User: A lone tyrosine sits beside a largely hydrophobic strand in this site on jasmonate O-methyltransferase from Pentapetalae. How does my 94-residue minibinder meet it?

Target: MTMLVLENTVETLFSKDFHLLQALNAADLGCAVGPTTFTVISIIKRMMEKKCRELNCQTLELQVYLNDLPRNDFNTLFKGLSSKVVGNKCEKVSCYVMGVPGSFHGRLFPRNSLHLVHSCYSVHWLTQAPKGLTSKEGLALNKGKIYISKTSPPAITEAYLSQFHEDFTMFLNARSQEVVPNGCMVLILRGRLSSNPSDMESCFTWELLAIAIAELVSQ

Starting binder: MKILEEIIIVIQLPPPDKETGTEEFTFKIIIGGVEAEITIPANAVKVSLYIGSDGNLYLVYKENPNAPEKIYKIKYWYDEEDDKPKLEVEELEN

A model of the two together, with the target as the first chain:
Amino acid sequence: MTMLVLENTVETLFSKDFHLLQALNAADLGCAVGPTTFTVISIIKRMMEKKCRELNCQTLELQVYLNDLPRNDFNTLFKGLSSKVVGNKCEKVSCYVMGVPGSFHGRLFPRNSLHLVHSCYSVHWLTQAPKGLTSKEGLALNKGKIYISKTSPPAITEAYLSQFHEDFTMFLNARSQEVVPNGCMVLILRGRLSSNPSDMESCFTWELLAIAIAELVSQ
Amino acid sequence: MKILEEIIIVIQLPPPDKETGTEEFTFKIIIGGVEAEITIPANAVKVSLYIGSDGNLYLVYKENPNAPEKIYKIKYWYDEEDDKPKLEVEELEN
């Protein structure tokens, strides 16, 4: 499902004056160490090669930025990249890859520099613990737990949702400056569906909060 | 809860001022193969998505800094009778 959506999104970019495009700039935000990011690169590259052959273009360029926090094991990522990306001797597309350390809750790229942004299971990371949770009172309200669960009090859940809203707003604000007109973003989140529309366990919220708490604990 | 689903959000930025065409952001939300599309004005500010305490996704924006918030509620669930995901979008009054 997600790979088909990525393919359709890239095709949408190609319907916008592709013959005028000399280079496609793409970013994978929260790339970790692969393998998903390698699949994303391969899909984009193949689609560009197909389009280049259809239009009988000379060489096109694909610039890929692989972003994660500075503590990411970029060495493992780069080792995997050399084994996953290189291999087609007859290429119409030259592919360049760079690492970009930093938080995607702020600016990472020059204005109007990206055609495509992809992010998988990453945009739900929080910048900080919600207000009050790191205090004695917050821990007492959450029954001494350092993570949130379906048994947490509503006030704790609301604090986490508010922090997510602030962080996602910062994310979108930064990306909107960096993505070109007609540019696209594909954001993939994980959620749980309830069989009951009125079920409080309808659960996009729980999956995001569980992941965010685990990350905060590891800091 | 037994069913994990991917929620895919595709955002297309508006065309440049010089081109003929839409002057809108496009948000496409895809859950379990069911999709909905929301368009908002290119000049919108404070654009964001958030998760409500009810577990639903909300798209919010203002037409300008002084305007009231516009809110789209995005309801998603698994319908056991139809054995498939469902997706509904509702513009809320404010």
């Amino acid at each position: 499902m997600t790979m088909l959506v990525l393919e359709n999104t890239v095709e949408t970019l190609f319907s916008k004056d592709f013959h005028l495009l000399q280079a496609l700039n793409a970013a994978d935000l929260g790339c970790a160490v692969g393998p998903t990011t390698f699949t994303v690169i391969s899909i984009i590259k193949r689609m560009m090669e197909k389009k280049c052959r259809e239009l009988n273009c000379q060489t096109l360029e694909l610039q890929v930025y692989l972003n994660d926090l500075p503590r990411n094991d970029f060495n493992t990522l780069f080792k995997g990249l050399s084994s996953k990306v290189v291999g087609n001797k007859c290429e119409k597309v030259s592919c360049y890859v760079m690492g970009v350390p930093g938080s995607f809750h702020g600016r990472l790229f020059p204005r109007n520099s990206l055609h495509l942004v992809h992010s998988c299971y990453s945009v739900h990371w929080l910048t900080q613990a919600p207000k009050g949770l790191t205090s004695k009172e917050g821990l007492a309200l959450n029954k001494g737990k350092i993570y949130i669960s379906k048994t947490s009090p509503p006030a704790i859940t609301e604090a986490y949702l508010s922090q997510f809203h602030e962080d996602f707003t910062m994310f979108l604000n930064a990306r909107s400056q960096e993505v070109v007109p007609n540019g696209c973003m594909v954001l993939i989140l994980r959620g749980r569906l309830s069989s009951n529309p009125s079920d409080m366990e309808s659960c996009f919220t729980w999956e995001l909060l569980a992941i965010a708490i685990a990350e905060l604990v590891s800091q | 809860m037994k069913i994990l689903e991917e929620i895919i959000i595709v955002i297309q930025l508006p065309p440049p001022d010089k081109e003929t065409g839409t002057e809108e952001f496009t948000f496409k939300i895809i859950i379990g193969g069911v999709e909905a599309e929301i368009t908002i004005p290119a000049n919108a500010v404070k654009v964001s998505l958030y998760i409500g305490s009810d577990g639903n996704l909300y798209l919010v924006y203002k037409e300008n800094p002084n305007a009231p918030e516009k809110i789209y509620k995005i309801k998603y669930w698994y319908d056991e009778e139809d054995d498939k995901p469902k997706l509904e979008v509702e513009e809320l009054e404010n």

Advisor: The binder's first strand pairs with target residues Met185 to Gly191 through backbone hydrogen bonds, and its Glu6 reaches that tyrosine, Tyr121. All structures here are predicted, and the binding outcomes are computed from them rather than measured.

User: What happens with Met1→Gly/Ser48→Gly/Leu49→Phe in the binder?

Advisor: This candidate is predicted to bind more weakly than the start. Gly48 gives up serine's hydrogen bond to target Thr169, while residue 49 leaves target Phe168 for Ala210, Ile213 and Ala214.

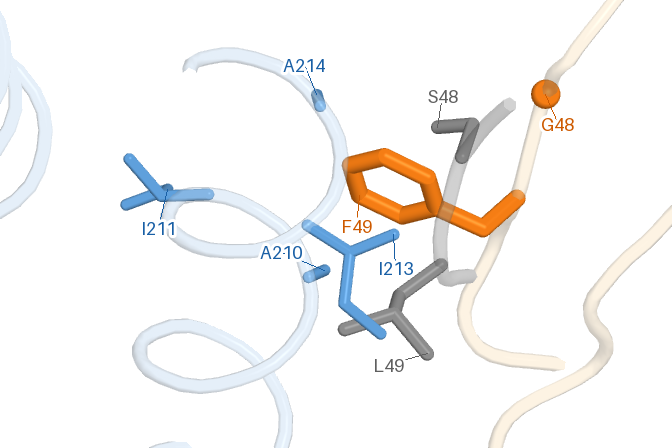
Leu49→Phe and Ser48→Gly near target Ala210, Ile213 and Ala214, old binder overlaid on the new pose, with old side chains gray, new ones orange and target residues blue. In every panel, a dashed line is a polar contact in that particular model; the text follows the consensus of the predictions, so the two can differ.

User: And Glu6→Pro/Gln12→Ala/Tyr50→Phe?

Advisor: The modelled interaction gets weaker. The first two replacements remove hydrogen bonds to target Tyr121 and Asn182, and residue 50 moves from target His165 to Phe164. The binder shifts and loses backbone bonds at both ends of the pairing, possibly because proline suits strands poorly.

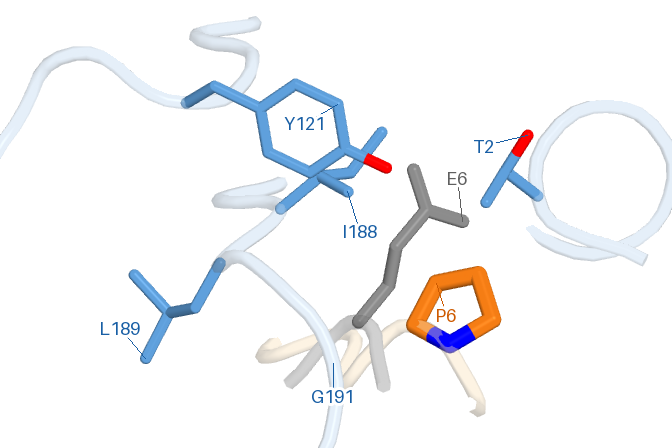
Glu6→Pro beside target Thr2, Tyr121 and Ile188.

User: What about Glu5→Asp/Ile8→Leu/Glu19→Asp?

Advisor: Predicted binding is far weaker. Originally Glu5 lies against target Leu193 and Ile8 against Met1, Thr2, Val5 and Ile188, while Glu19 has no stable partner. The candidate cannot be placed reliably, so contacts cannot identify the cause.

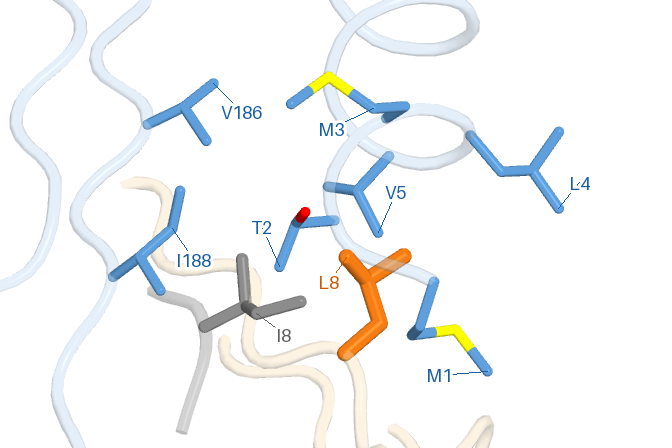
Ile8→Leu overlaid on the earlier pose, near target Met1, Val5 and Ile188.

User: How does Ile8→Leu/Leu49→Phe/Ser53→Asp fare?

Advisor: It is predicted to bind more weakly. Leu8 keeps most of isoleucine's neighbours but loses target Met1, Phe49 loses target Phe168, and Asp53 no longer grazes target Leu161. Thinner hydrophobic packing may be responsible.

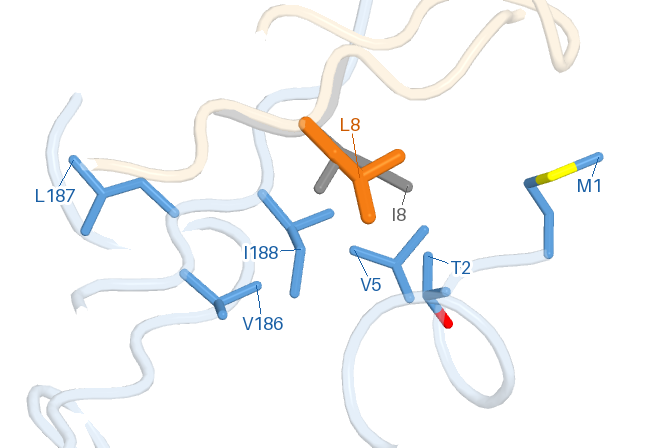
Ile8→Leu among target Met1, Thr2, Val5 and Ile188.

User: And Ile9→Tyr/Ile30→Trp/Ile51→Leu?

Advisor: The modelled interaction gets much weaker. Tyr9 keeps its backbone bond and adds target Leu189, Thr205, Leu208 and Leu209. Trp30 stays on target Val5, and residue 51 trades target Leu161 for Pro197. These contacts do not readily explain the drop.

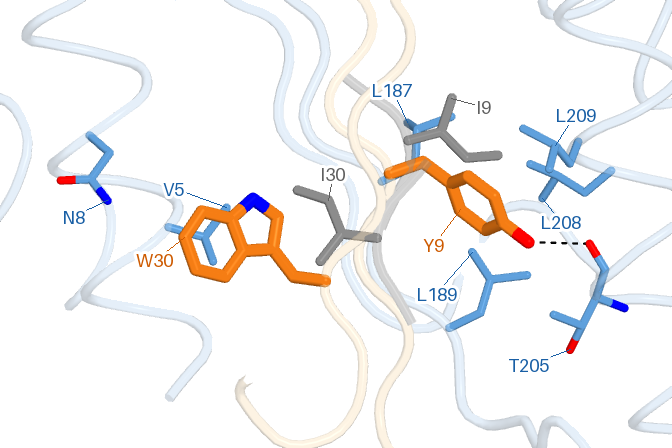
Ile9→Tyr and Ile30→Trp with target Val5, Leu189, Thr205 and Leu209.

User: What does Ile3→Pro/Ile9→Leu do?

Advisor: It weakens predicted binding. Leu9 preserves the backbone bond to target Leu187, but residue 3 loses its own to target Leu193, plausibly because proline has no amide hydrogen to donate.

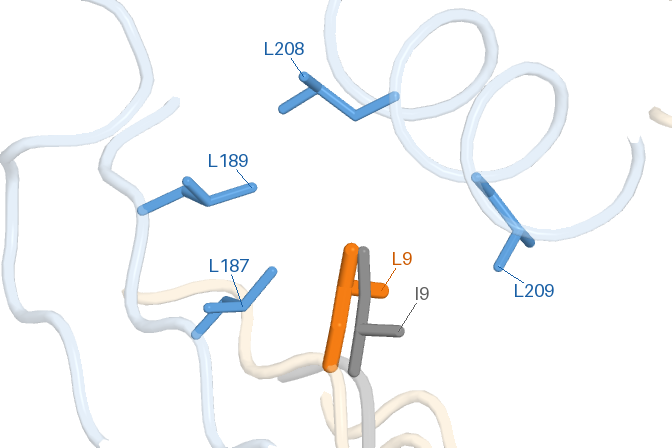
Ile9→Leu near target Leu187 and Leu189.

User: And Glu6→Ala/Ile9→Val/Ser48→Asp?

Advisor: This candidate is expected to bind far more weakly, and its placement is uncertain. Alanine cannot reproduce Glu6's hydrogen bond to target Tyr121, and Asp48 puts a charge where serine meets target Thr169. Either might contribute.

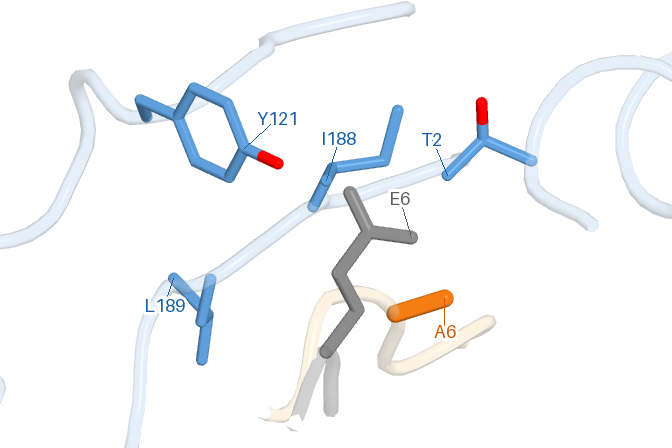
Glu6→Ala with target Thr2, Tyr121 and Ile188.

User: What about Ile7→Tyr/Glu19→Tyr/Trp77→Val?

Advisor: Computed binding is much weaker, with no dependable pose, so the start remains the incumbent. Ile7 rests on target Leu189 and Gly191, whereas the other two positions make little contact. Tyrosine may be too bulky there, though losing Trp77 could also disturb the binder's fold.

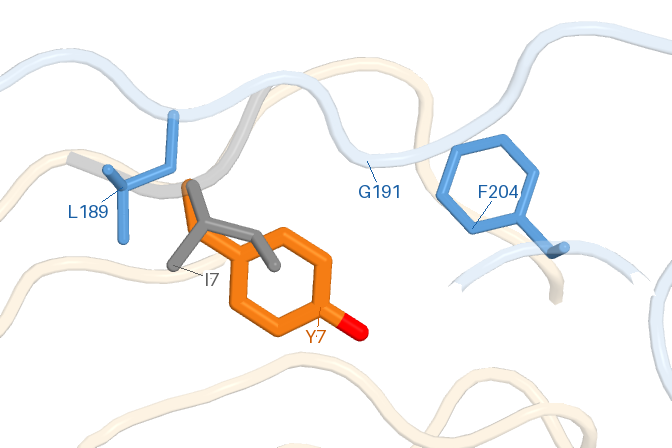
Ile7→Tyr near target Leu189, Gly191 and Phe204.

User: And Ile9→Leu/Ile11→Val/Pro14→Lys?

Advisor: It is predicted to bind more tightly and becomes the incumbent. Leu9 adds packing against target Leu187 and Leu189, Val11 holds target Met185, and Lys14 gives up a backbone bond to target Asn182. The binder shifts, bringing its Pro15 onto target Asn182 and its Phe25 onto target Leu172 and Ser176. Better hydrophobic burial may explain the gain, but no single replacement can be credited.

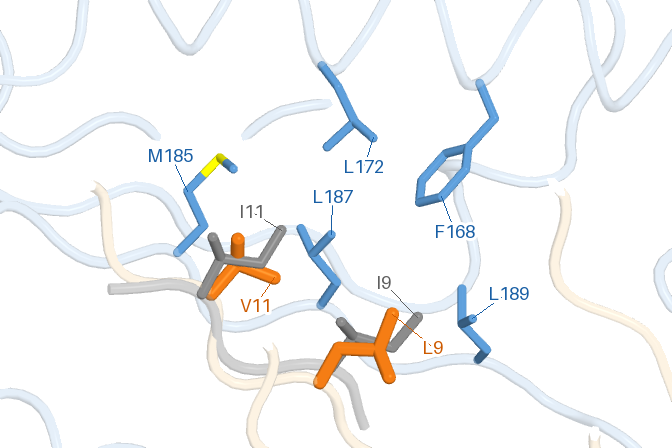
Ile9→Leu and Ile11→Val with target Met185, Leu187 and Leu189.

User: How does Leu4→Ile/Ser48→Gly compare?

Advisor: The modelled interaction gets stronger, and both replacements carry forward. Residue 4, previously in glancing contact, forms a backbone bond with target Leu193, and binder Glu6 settles against target Ile188. The extended pairing may outweigh losing Ser48's hydrogen bond, which in the shifted pose goes to target His165.

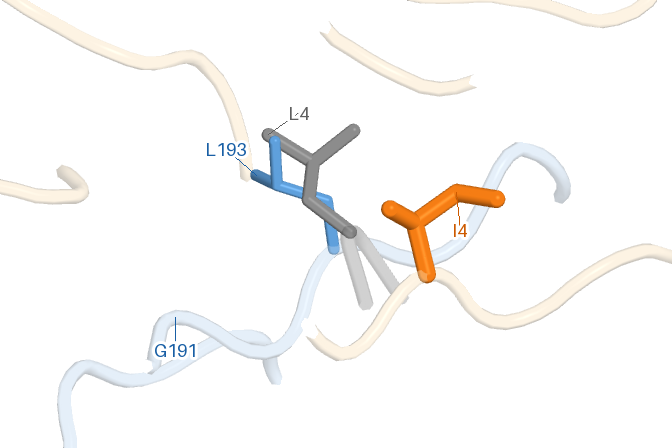
Leu4→Ile beside target Gly191 and Leu193.

User: What about Leu9→Phe/Leu13→Phe?

Advisor: Predicted binding is far weaker than the new incumbent's. Phe13 adds target Ser176, but Phe9 stops packing against target Leu187. The pose moves, separating binder Phe25 from target Leu172 and Met185 and breaking binder Gln12's bond to target Asn182. The rings may crowd this face.

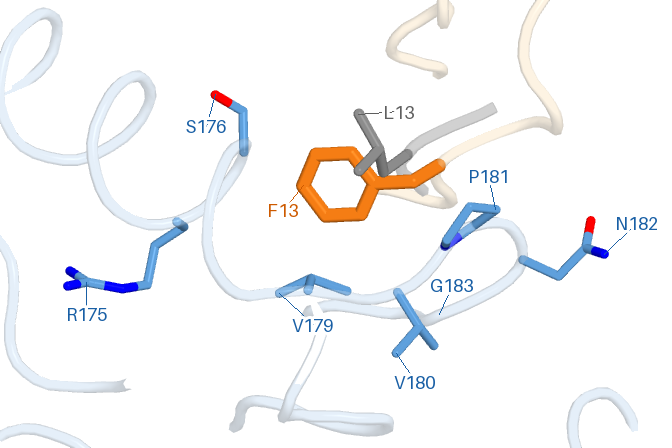
Leu13→Phe near target Ser176, Val179 and Asn182.

User: And Thr22→Ile/Leu49→Phe/Tyr76→Ala?

Advisor: The modelled interaction weakens sharply. Residue 22 stays out of contact, residue 49 moves from skimming target Phe164 and Phe204 to Ala210, Ile213 and Ala214, and residue 76 swaps target Ser195 for Trp206. The cost may lie elsewhere: binder Leu9 loses its packing with target Leu187, and binder Lys46 its salt bridge to target Glu166.

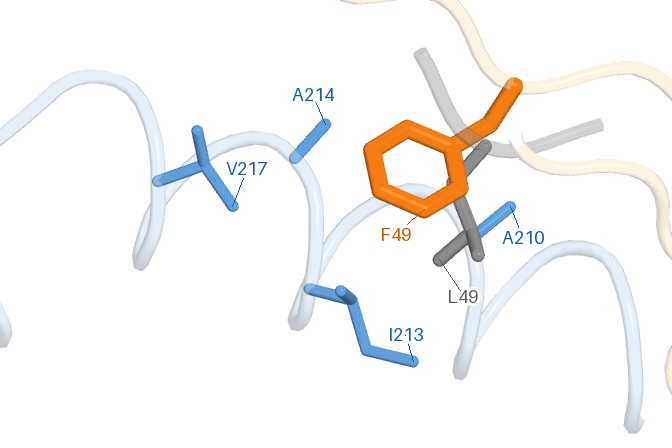
Leu49→Phe near target Ala210, Ile213 and Ala214, old binder overlaid on the new pose.

User: What does Leu9→Thr/Phe25→Leu/Val47→Thr do?

Advisor: It is predicted to bind more weakly. Thr47 retains valine's contacts, but the smaller, polar Thr9 loses packing with target Leu187 and Leu189, and Leu25 no longer reaches target Ser176 or Met185. Reduced hydrophobic coverage is a likely cause.

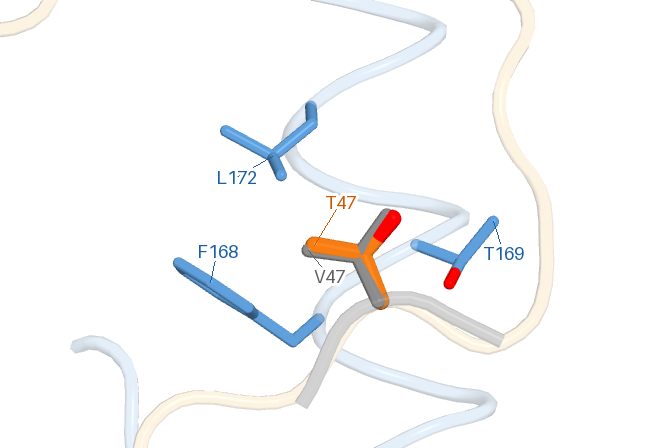
Val47→Thr with target Phe168, Thr169 and Leu172.

User: And Glu5→Asp/Lys46→Tyr?

Advisor: Computed binding gets weaker. Both positions keep their backbone hydrogen bonds, but neutral tyrosine cannot form the salt bridge to target Glu166, which may matter. Binder Ile51 also leaves target Phe204.

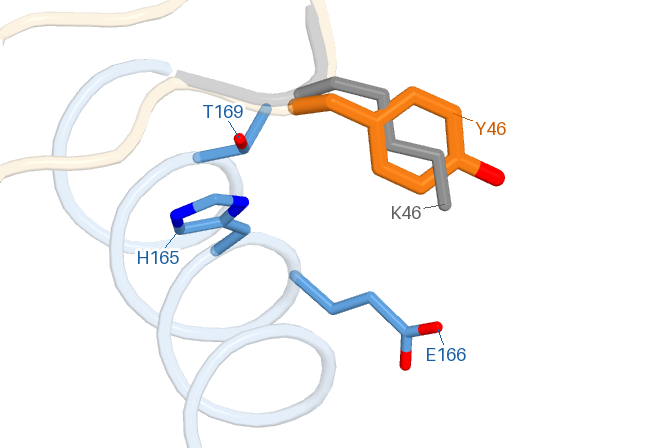
Lys46→Tyr near target His165, Glu166 and Thr169.

User: How about Ile7→Phe/Leu49→Ser/Gly55→Gln?

Advisor: This candidate is predicted to bind much more weakly. Residue 7 exchanges target Phe204 for Leu189 and Thr205, Ser49 brushes target Ala210, and Gln55 meets target Pro197. The binder shifts toward target Leu216 and Val217, pulling its Phe25 off target Leu172 and Ser176, perhaps to accommodate the new ring.

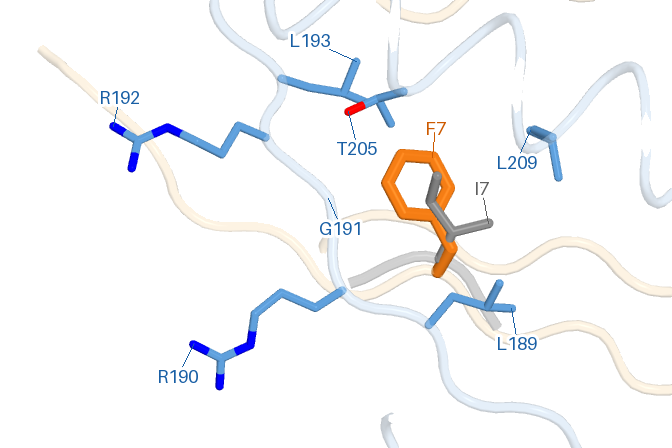
Ile7→Phe with target Leu189, Gly191 and Thr205.

User: And Ile3→Pro/Val45→Ser?

Advisor: The modelled interaction is essentially unchanged, so the incumbent stays. Pro3 loses only faint contact with target Arg192 and Leu193, and Ser45 grazes target Thr169 as valine does. Proline may be tolerated now because binder Ile4 supplies the backbone bond to Leu193.

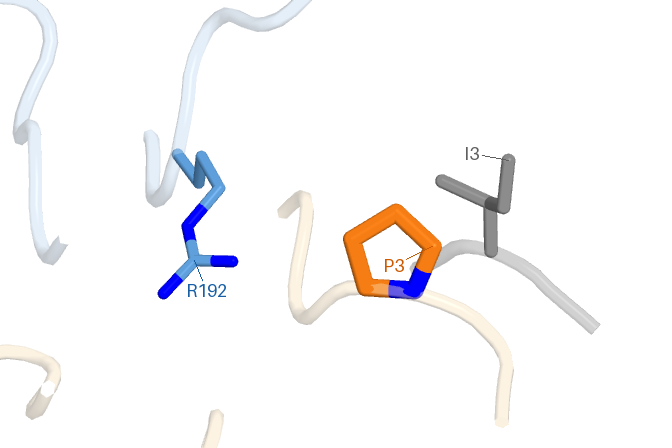
Ile3→Pro near target Arg192, old binder overlaid on the new pose.

User: Which design comes out best overall?

Advisor: The one carrying Leu4→Ile/Ile9→Leu/Ile11→Val/Pro14→Lys/Ser48→Gly, which is predicted to bind far more tightly than the start.

Its sequence: MKIIEEIILVVQLKPPDKETGTEEFTFKIIIGGVEAEITIPANAVKVGLYIGSDGNLYLVYKENPNAPEKIYKIKYWYDEEDDKPKLEVEELEN

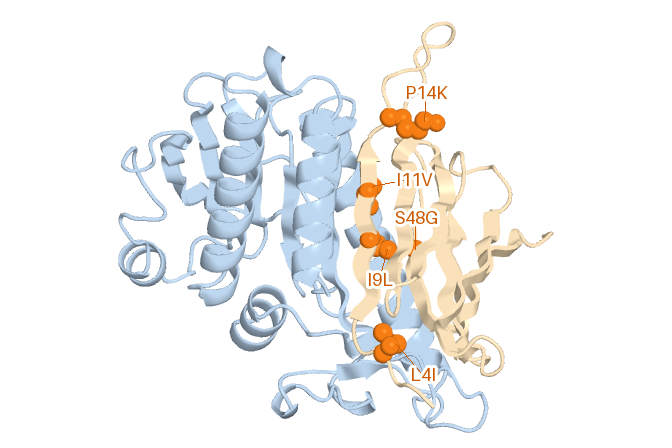
The final complex, target pale blue and binder pale orange, with side chains that differ from the start as orange spheres.

User: What does this target want from a binder?

Advisor: The predictions favor backbone pairing from binder residues 4 to 13 along target Leu193 to Asn182. That stretch carries aliphatic side chains: Ile7 against target Phe204, Ile8 against Val5 and Ile188, Leu9 against Leu187 and Leu189, Val11 against Met185, and Leu13 against Val179. Binder Phe25, Phe27 and Val47 cover the target helix around Leu172. The favored polar links join binder Glu6, Gln12 and Lys46 to target Tyr121, Asn182 and Glu166, respectively.

The predictions disfavor aromatic rings at binder positions 7, 9, 13 and 49, proline where the backbone must pair, and removal of those polar links. Because the replacements come in groups, each of these preferences is an inference.